The binder covered a patch of mixed character on a TRM11 family SAM-dependent methyltransferase from Vulcanisaeta. A helix bearing acidic and leucine side chains lay next to a largely hydrophobic stretch of strands, and the binder, a nanobody, reached across both.

Target sequence: MDSIATDPPYNRLSISDIDLDTFYRKLAEEAYRVLRSRGYIAFSHPTYVDSLDWFLNVGFELVANGLQYVHGSLTRIIYVFRKP

Starting nanobody: QVQLVESGGGSVQAGGSLRLSCAASGTISSLIIAGWFRQAPGKEREGVAALIISLGKTYYADSVKGRFTVSLDNAKNTVYLQMNSLKPEDTALYYCAAGERVRGGLLEPERYDYWGQGTQVTVSA

Predicted starting complex, target first:
């Protein structure tokens, strides 16, 4: 698989029913398994979610990132990771 | 095409404070991570602190946690290292480094693409 672009569930599934830490850990593991070398995954989540170390730990490289101010107090982190 | 220039080094007595600066210039829009490293005579270069530029997330070596703080002034393209409660063991040549990607091993020198020339910090007993 050459690339993954995703908007993972955190607003649409009633966040109280989802362990976001476990979700992003599994996303990192599965994305690394299915992406070919030099493949990319891009996604965003609110700043109160911490996914960076999970992706680095499985072997991804962070090649771009940013902050997106939505409205109210909501800010999203945008990540682009590359499988080496 | 990235230039890093450290400043703020000097001599202090144990317990004192210093603030190092690292000014970046050139094609800096591609930089994602900044780091501080140090090398004492006869020792290998070691990671001190790192900062993910857009996110402000920081990482520290255990030996400096609670005493050193890395920060960024985006308007000046400058990364700082505030060093408090300095010890003689902190004596070293301090280097600023930057990278265009973030990988595991954020405090390993081989992860960084650009380097400054260093600024000396000397802490006397």
């Amino acid at each position: 698989m050459d690339s993954i672009a995703t908007d993972p569930p955190y607003n649409r599934l009633s966040i109280s029913d989802i362990d976001l830490d476990t979700f992003y850990r599994k996303l990192a593991e599965e994305a690394y398994r299915v992406l070919r070398s030099r493949g990319y995954i891009a996604f965003s989540h609110p700043t109160y979610v911490d996914s960076l170390d999970w992706f680095l730990n499985v072997g991804f490289e962070l090649v771009a990132n940013g902050l997106q101010y939505v409205h109210g107090s909501l800010t999203r982190i945008i990540y682009v990771f590359r499988k080496p | 095409q990235v230039q890093l220039v450290e400043s703020g080094g000097g001599s202090v007595q144990a317990g004192g404070s210093l603030r190092l600066s690292c000014a970046a210039s050139g094609t800096i829009s591609s930089l994602i991570i900044a780091g501080w490293f140090r090398q004492a005579p006869g020792k290998e270069r070691e990671g001190v602190a790192a900062l993910i530029i857009s996110l402000g997330k920081t990482y520290y070596a255990d030996s400096v946690k609670g005493r050193f703080t890395v920060s960024l002034d985006n308007a000046k393209n400058t990364v700082y290292l505030q060093m408090n409660s300095l010890k003689p063991e902190d004596t070293a040549l301090y280097y600023c480094a930057a990278g265009e990607r973030v990988r595991g091993g954020l405090l390993e020198p081989e992860r960084y693409d650009y380097w400054g020339q260093g600024t000396q910090v000397t802490v006397s007993a």

Residues are numbered sequentially along each chain, not by an antibody scheme. All complexes were modeled and all outcomes predicted from those models, so nothing here was measured.

At the start, the nanobody's CDR2 loop met the target's helix around D53 and its strands at N65, I77 and Y79. CDR1 touched the target's L62 and V63, while CDR3 spanned L56 and the strand from E61 to V63. Each round made one or more swaps in the working design, the best so far, and was judged against it.

The first round tried Y59H+R101T. In CDR2, Y59 had hydrogen-bonded to the target's D53, and in CDR3, R101 had formed a salt bridge with E61 and rested on V63, close to the like-charged R82. The pair underperformed in silico and was dropped. No reliable pose emerged. The shorter side chains may have fallen short of their acidic partners, though their effects could not be separated.

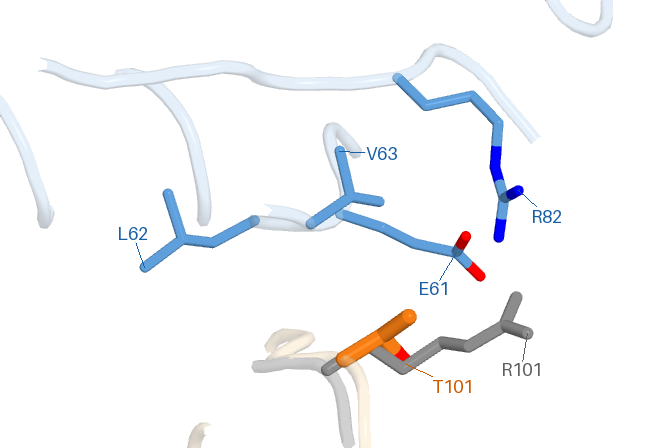
R101T is shown near the target's E61, V63 and R82, with the old side chain gray, the new one orange and target residues blue. Only one of the repeated predictions is pictured each time, with dashes for its possible hydrogen bonds; some don't hold up in repeat predictions, and the text doesn't count them.

Next came V102A, in CDR3. The valine had lain against the target's L56 and L62 and made a backbone-to-backbone hydrogen bond with L62. The swap was predicted to be harmless but no improvement, so valine stayed. Alanine gave up L56 while keeping both interactions with L62. This suggested that the backbone bond, which needs no particular side chain, mattered more than the extra carbons.

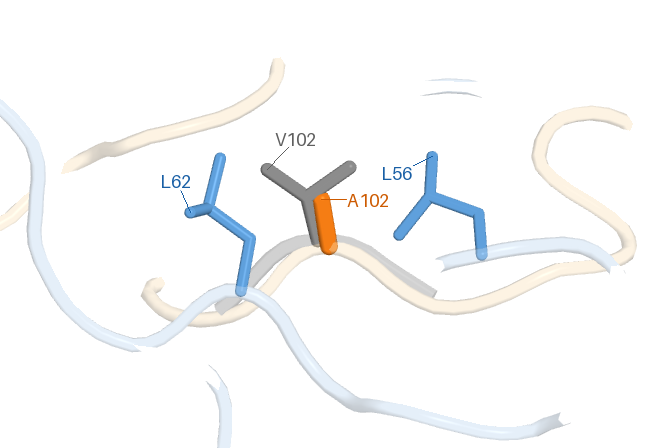
V102A is shown with the target's L56 and L62.

Round three combined S54V+L55I+V102F. In CDR2, S54 had hydrogen-bonded to the target's N65 and L55 had leaned on I77 and Y79, while V102 sat over L56 and L62. The variant was predicted to bind more weakly and was set aside. Its placement was uncertain, leaving no contacts to read. Losing the serine hydroxyl or crowding position 102 were possible causes.

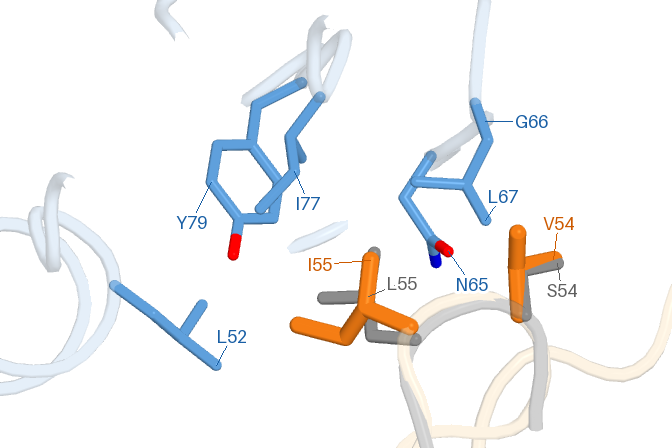
L55I and S54V are shown near the target's N65, I77 and Y79.

I32V+Y59K+V102F followed. I32, in CDR1, had touched the target's L62 and V63, Y59 had bonded to D53, and V102 had adjoined L56 and L62. This set underperformed badly in silico, again without a dependable pose, and was discarded. Phenylalanine at 102 was common to this round and the last, hinting that a ring fitted poorly beside the backbone bond, but it was never tested alone.

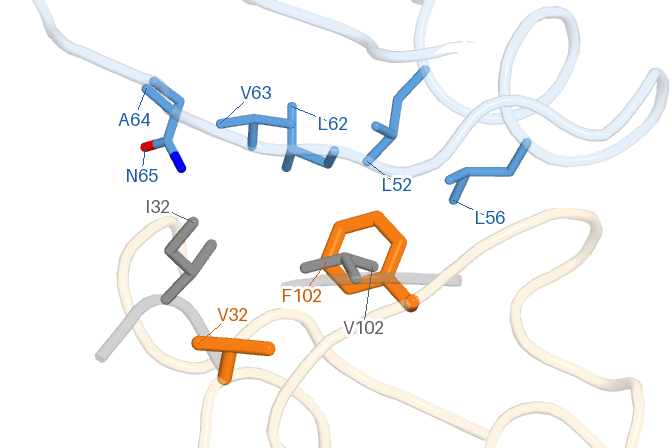
V102F and I32V are shown with the target's L56, L62 and V63.

Round five made K57E+G104I. K57, in CDR2, had formed salt bridges with the target's D50 and D53 and lain along L52, whereas G104, in CDR3, had only grazed L56. The combination was predicted to be very harmful and was rejected. No trustworthy pose was found. A glutamate facing two aspartates would be expected to repel them, although the bulky isoleucine could also have contributed.

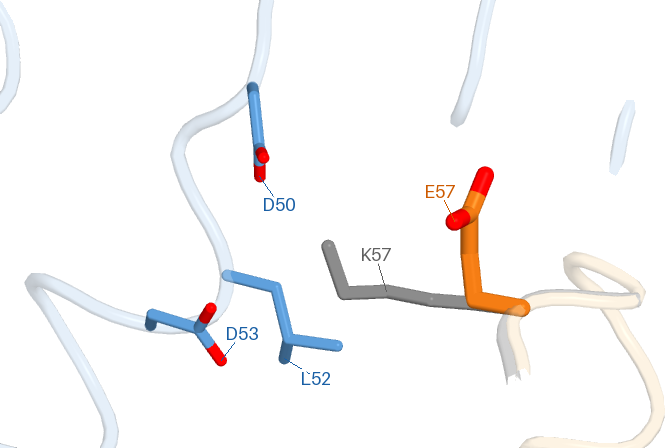
K57E is shown by the target's D50, L52 and D53, with the variant laid onto the earlier design's pose.

L55I was then tried alone, at the leucine that rested on the target's I77 and Y79. It outperformed the starting nanobody in silico and became the working design. Isoleucine kept both contacts and reached L67, while the binder's I52 settled against the target's L52 and S54 against N65. Isoleucine branches closer to the backbone than leucine, and that shape may have seated the whole loop better. Round three had evidently hidden a useful swap among its companions.

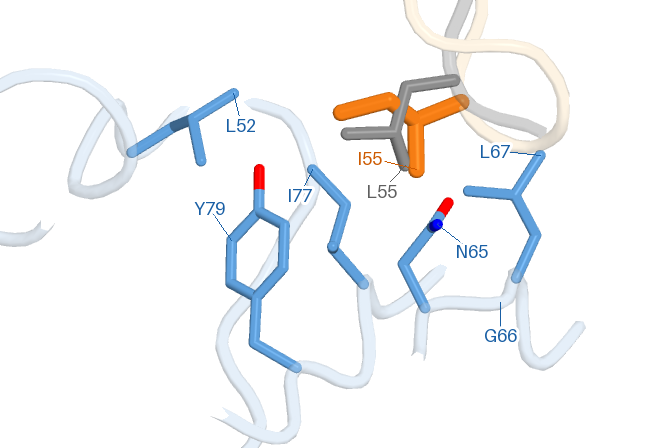
L55I is shown among the target's L67, I77 and Y79.

Round seven put V102M+L106M into CDR3. V102 had contacted the target's L56 and L62, and L106 had just brushed L56. The variant was predicted to bind much more weakly and was not kept. With no credible pose, the cause stayed open. Methionine is hydrophobic too, but its longer, more flexible chain may have suited one or both sites poorly.

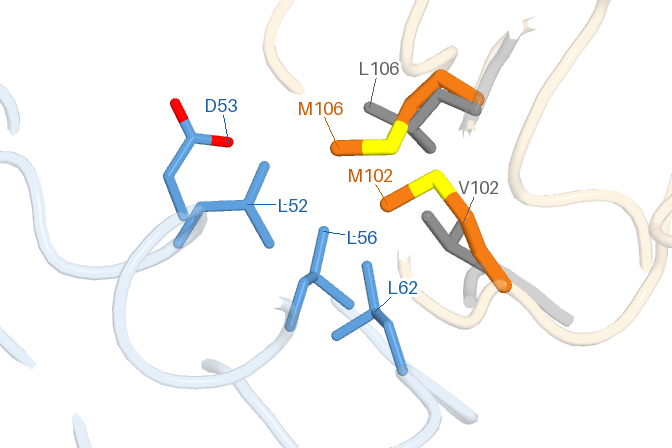
V102M and L106M are shown near the target's L56 and L62.

I55F revisited the isoleucine lying on the target's L67, I77 and Y79. It underperformed in silico, and isoleucine remained. The ring touched the same residues, S54 traded its packing on the target's N65 for a hydrogen bond, and the binder's R103 gained a salt bridge with E61. These contacts did not explain the loss, though a compact branched side chain may simply have fitted better than a flat ring.

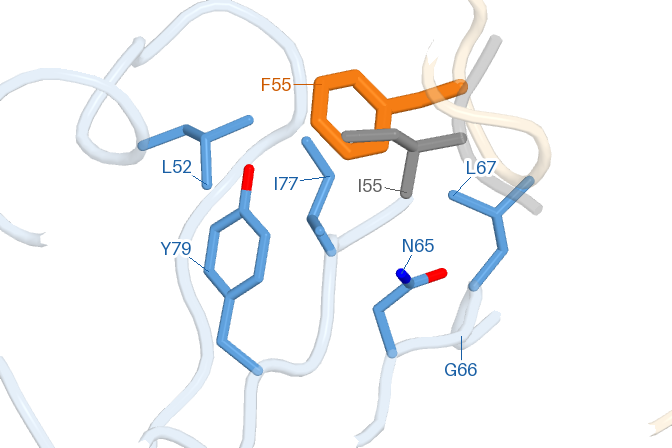
I55F is shown against the target's L67, I77 and Y79.

Round nine tested R103K, at a CDR3 arginine that lay against the target's E61. The swap was predicted to be harmful and was left behind. Lysine preserved both the charge and the contact, so no lost interaction accounted for the result. Arginine's broad, flat tip perhaps covered this surface better.

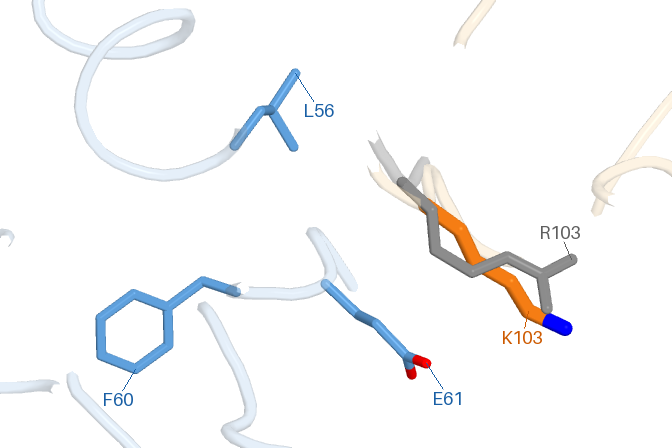
R103K is shown beside the target's E61.

The next pair was I32L+S54Q. I32 had rested on the target's L62 and V63, and S54 on N65. This variant was predicted to bind more tightly and took over as the working design. Leucine touched V63 but no longer L62, and glutamine stayed against N65. No new partner appeared to explain the gain. A longer polar side chain may have covered N65 better, or leucine may have sat more comfortably, but neither swap could be credited alone.

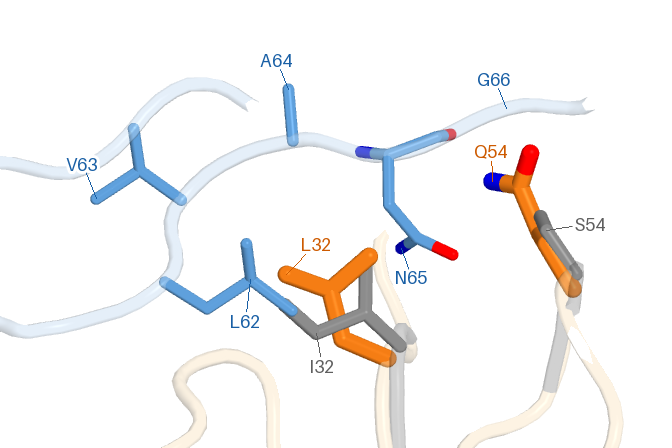
I32L and S54Q are shown with the target's L62, V63 and N65.

Round eleven tried I52V, at the CDR2 isoleucine that met the target's L52. The outcome in silico was essentially unchanged, and isoleucine was retained. Valine only skimmed the target's L52, L62 and N65, suggesting that close packing here added little by itself.

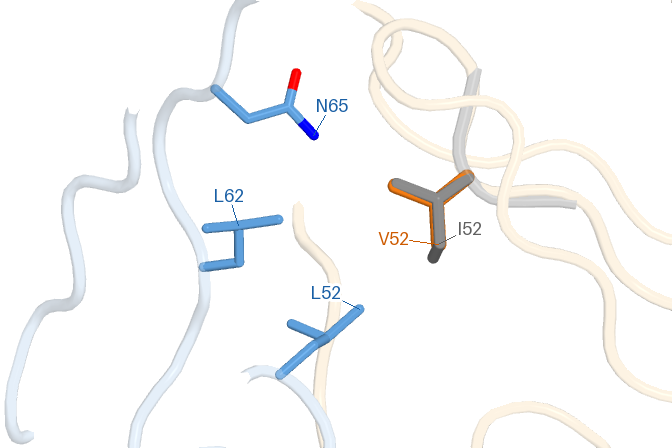
I52V is shown near the target's L52, L62 and N65.

Q54S+K57N came next. Q54 had lain on the target's N65, and K57 had paired with D50 and D53. The variant was predicted to bind far more weakly and was abandoned. Serine made only glancing contact with N65 and L67, the new asparagine touched the target's L52 without any salt bridge, and the binder's I52 lost its packing. Serine had been tolerated at 54 in earlier designs, so the missing positive charge was the likelier cause, in keeping with round five.

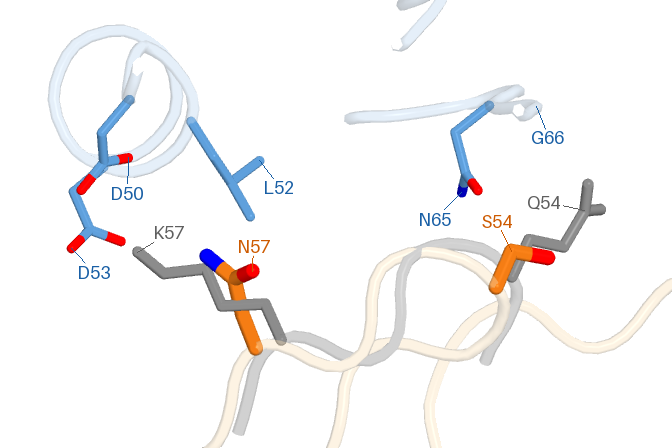
K57N and Q54S are shown with the target's D50, D53 and N65.

Round thirteen brought Y59R+V102H+R103F. Y59 had bonded to and leaned on the target's D53, V102 had held L56 and L62, and R103 had touched E61. The set underperformed heavily in silico and went no further. The pose shifted: R59 made a salt bridge with D53 and reached the target's L56 and N57, H102 bonded to the V63 backbone, and F103 lay on V63 and R82. However, the backbone bond with L62 vanished, as did L32's contact with V63, Q54's with N65 and R101's salt bridge with E61. The new interactions apparently could not repay the loss of the original arrangement.

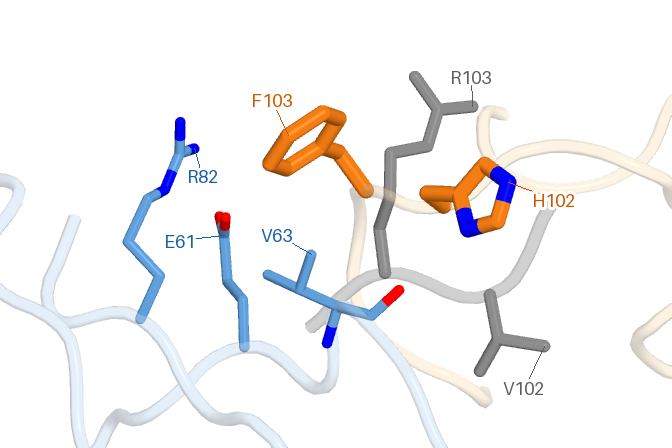
V102H and R103F are shown near the target's E61, V63 and R82, with the old binder laid onto the new pose.

Y59F removed just the hydroxyl from the tyrosine that bonded to the target's D53. The swap was predicted to be harmful, so tyrosine stayed. The ring now touched the target's L52 instead, and K57 lost its salt bridge with D53 while also settling on L52. New contacts from I55 to N65 and G66 did not compensate. The hydroxyl probably helped organize the polar network around D53.

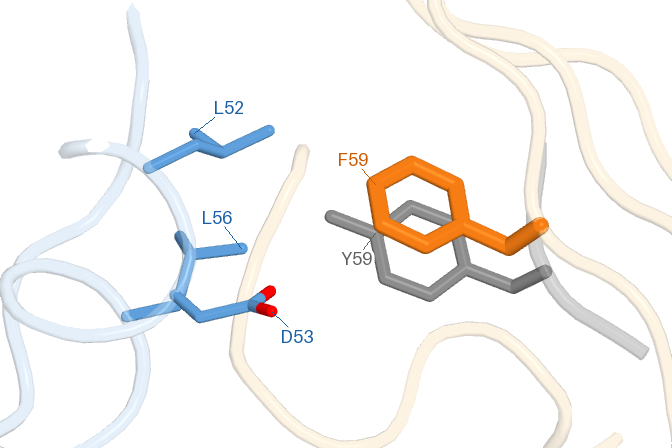
Y59F is shown with the target's L52, D53 and L56.

Round fifteen paired Y59W+R101N. Y59 had engaged the target's D53, and R101 had made a salt bridge with E61, near R82. Weaker binding was predicted, and the pair was declined. Tryptophan still hydrogen-bonded to D53 and, along with K57, touched the target's L52, while asparagine hydrogen-bonded to E61. A neutral bond may have been a poor substitute for the salt bridge, or the larger ring may have fitted less well.

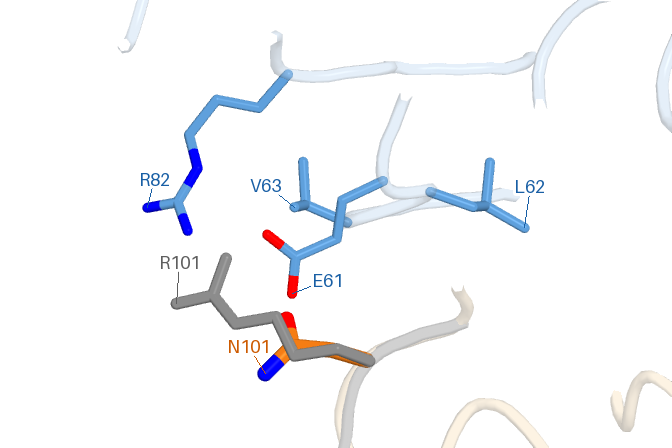
R101N is shown near the target's E61, V63 and R82.

L106F enlarged the CDR3 leucine resting on the target's L56. It was predicted to be very harmful and was not adopted. Phenylalanine still touched L56, but the binder's I52 came away from the target's L52. That loss alone seemed insufficient, given how little I52V had mattered. The ring may have been too bulky beside the helix.

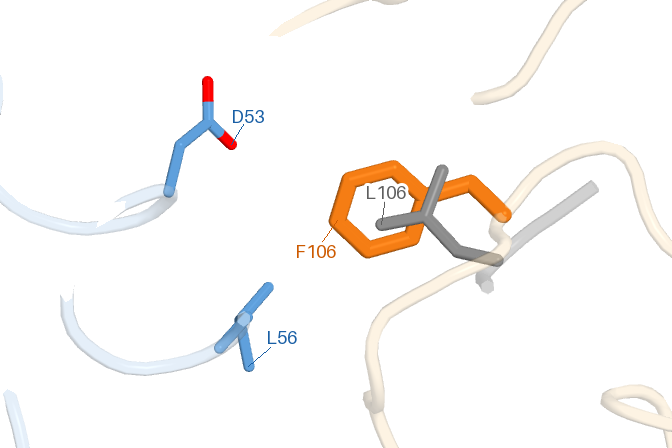
L106F is shown by the target's D53 and L56.

Round seventeen made G99A+E100L+G104A, all in CDR3. Neither G99 nor E100 had any lasting contact with the target, and G104 had only brushed L56. The variant outperformed the working design in silico and replaced it. A104 now packed against L56 and the binder's L32 regained L62, while A99 and L100 still made no steady contact. Replacing glycines may have stiffened the loop, and removing a glutamate may have eased the approach to an acidic surface, but the gain belonged to the set as a whole.

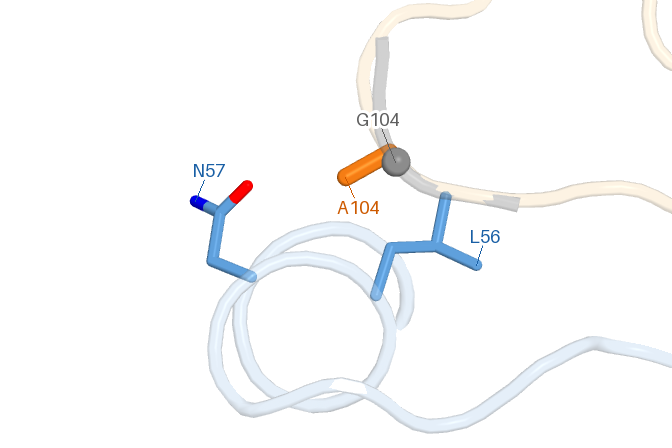
G104A is shown with the target's L56 and N57.

L32Y+I55L followed. L32 had covered the target's L62, V63 and A64, and I55 had lain on I77 and Y79. The pair was predicted to bind much more weakly and was turned down. Tyrosine scarcely met the strand, and leucine touched N65 and Y79 but not I77. The binder's I52, Q54 and R101 also lost their packing on L52, N65 and V63, respectively. Undoing the helpful swap of round six probably cost something, and the large tyrosine may have pushed the loops away.

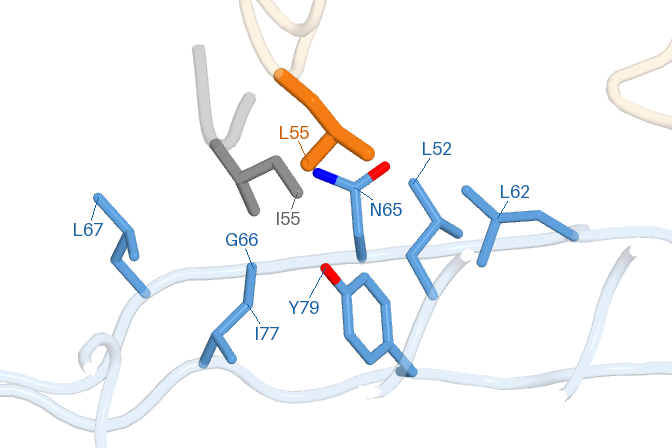
I55L is shown near the target's N65, I77 and Y79.

The best design overall was therefore the one from round seventeen, carrying I32L+S54Q+L55I+G99A+E100L+G104A. It had a well-defined modeled interface and outperformed the starting nanobody in silico by a wide margin.

Final nanobody: QVQLVESGGGSVQAGGSLRLSCAASGTISSLLIAGWFRQAPGKEREGVAALIIQIGKTYYADSVKGRFTVSLDNAKNTVYLQMNSLKPEDTALYYCAAALRVRAGLLEPERYDYWGQGTQVTVSA

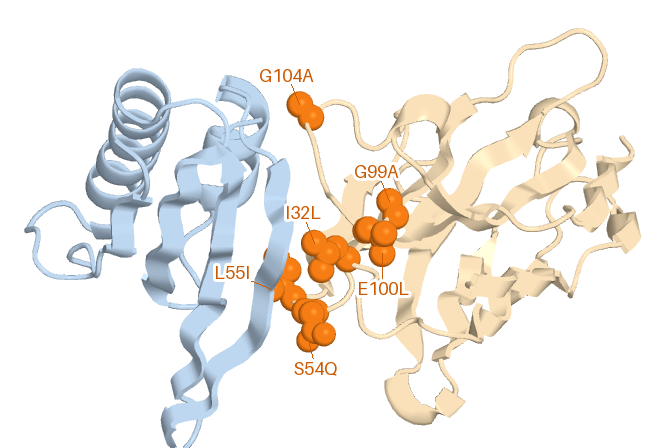
The whole final complex is shown with the target pale blue, the binder pale orange and the side chains that differ from the start as orange spheres.

Against this target, the predictions favored a positive charge at binder position 57, facing D50 and D53, with tyrosine at 59 offering its hydroxyl to D53. On the target's strands, they favored isoleucine at 55 over I77 and Y79 and, as a pair, leucine at 32 over L62 to A64 with glutamine at 54 against N65. In CDR3, they favored a small side chain at 102 with its backbone bonded to L62, arginine at 103 beside E61, and leucine at 106. Less directly, they supported keeping arginine at 101 and placing alanine at 104 against L56, together with A99 and L100.

The predictions disfavored rings at 55 and 106, lysine at 103 and loss of the hydroxyl at 59. Removing the charge at 57 or adding bulk at 32, 102 or 104 also looked unfavorable, although those swaps were only seen in combination. Overall, the models preferred modest changes in side-chain shape that left the polar anchors intact.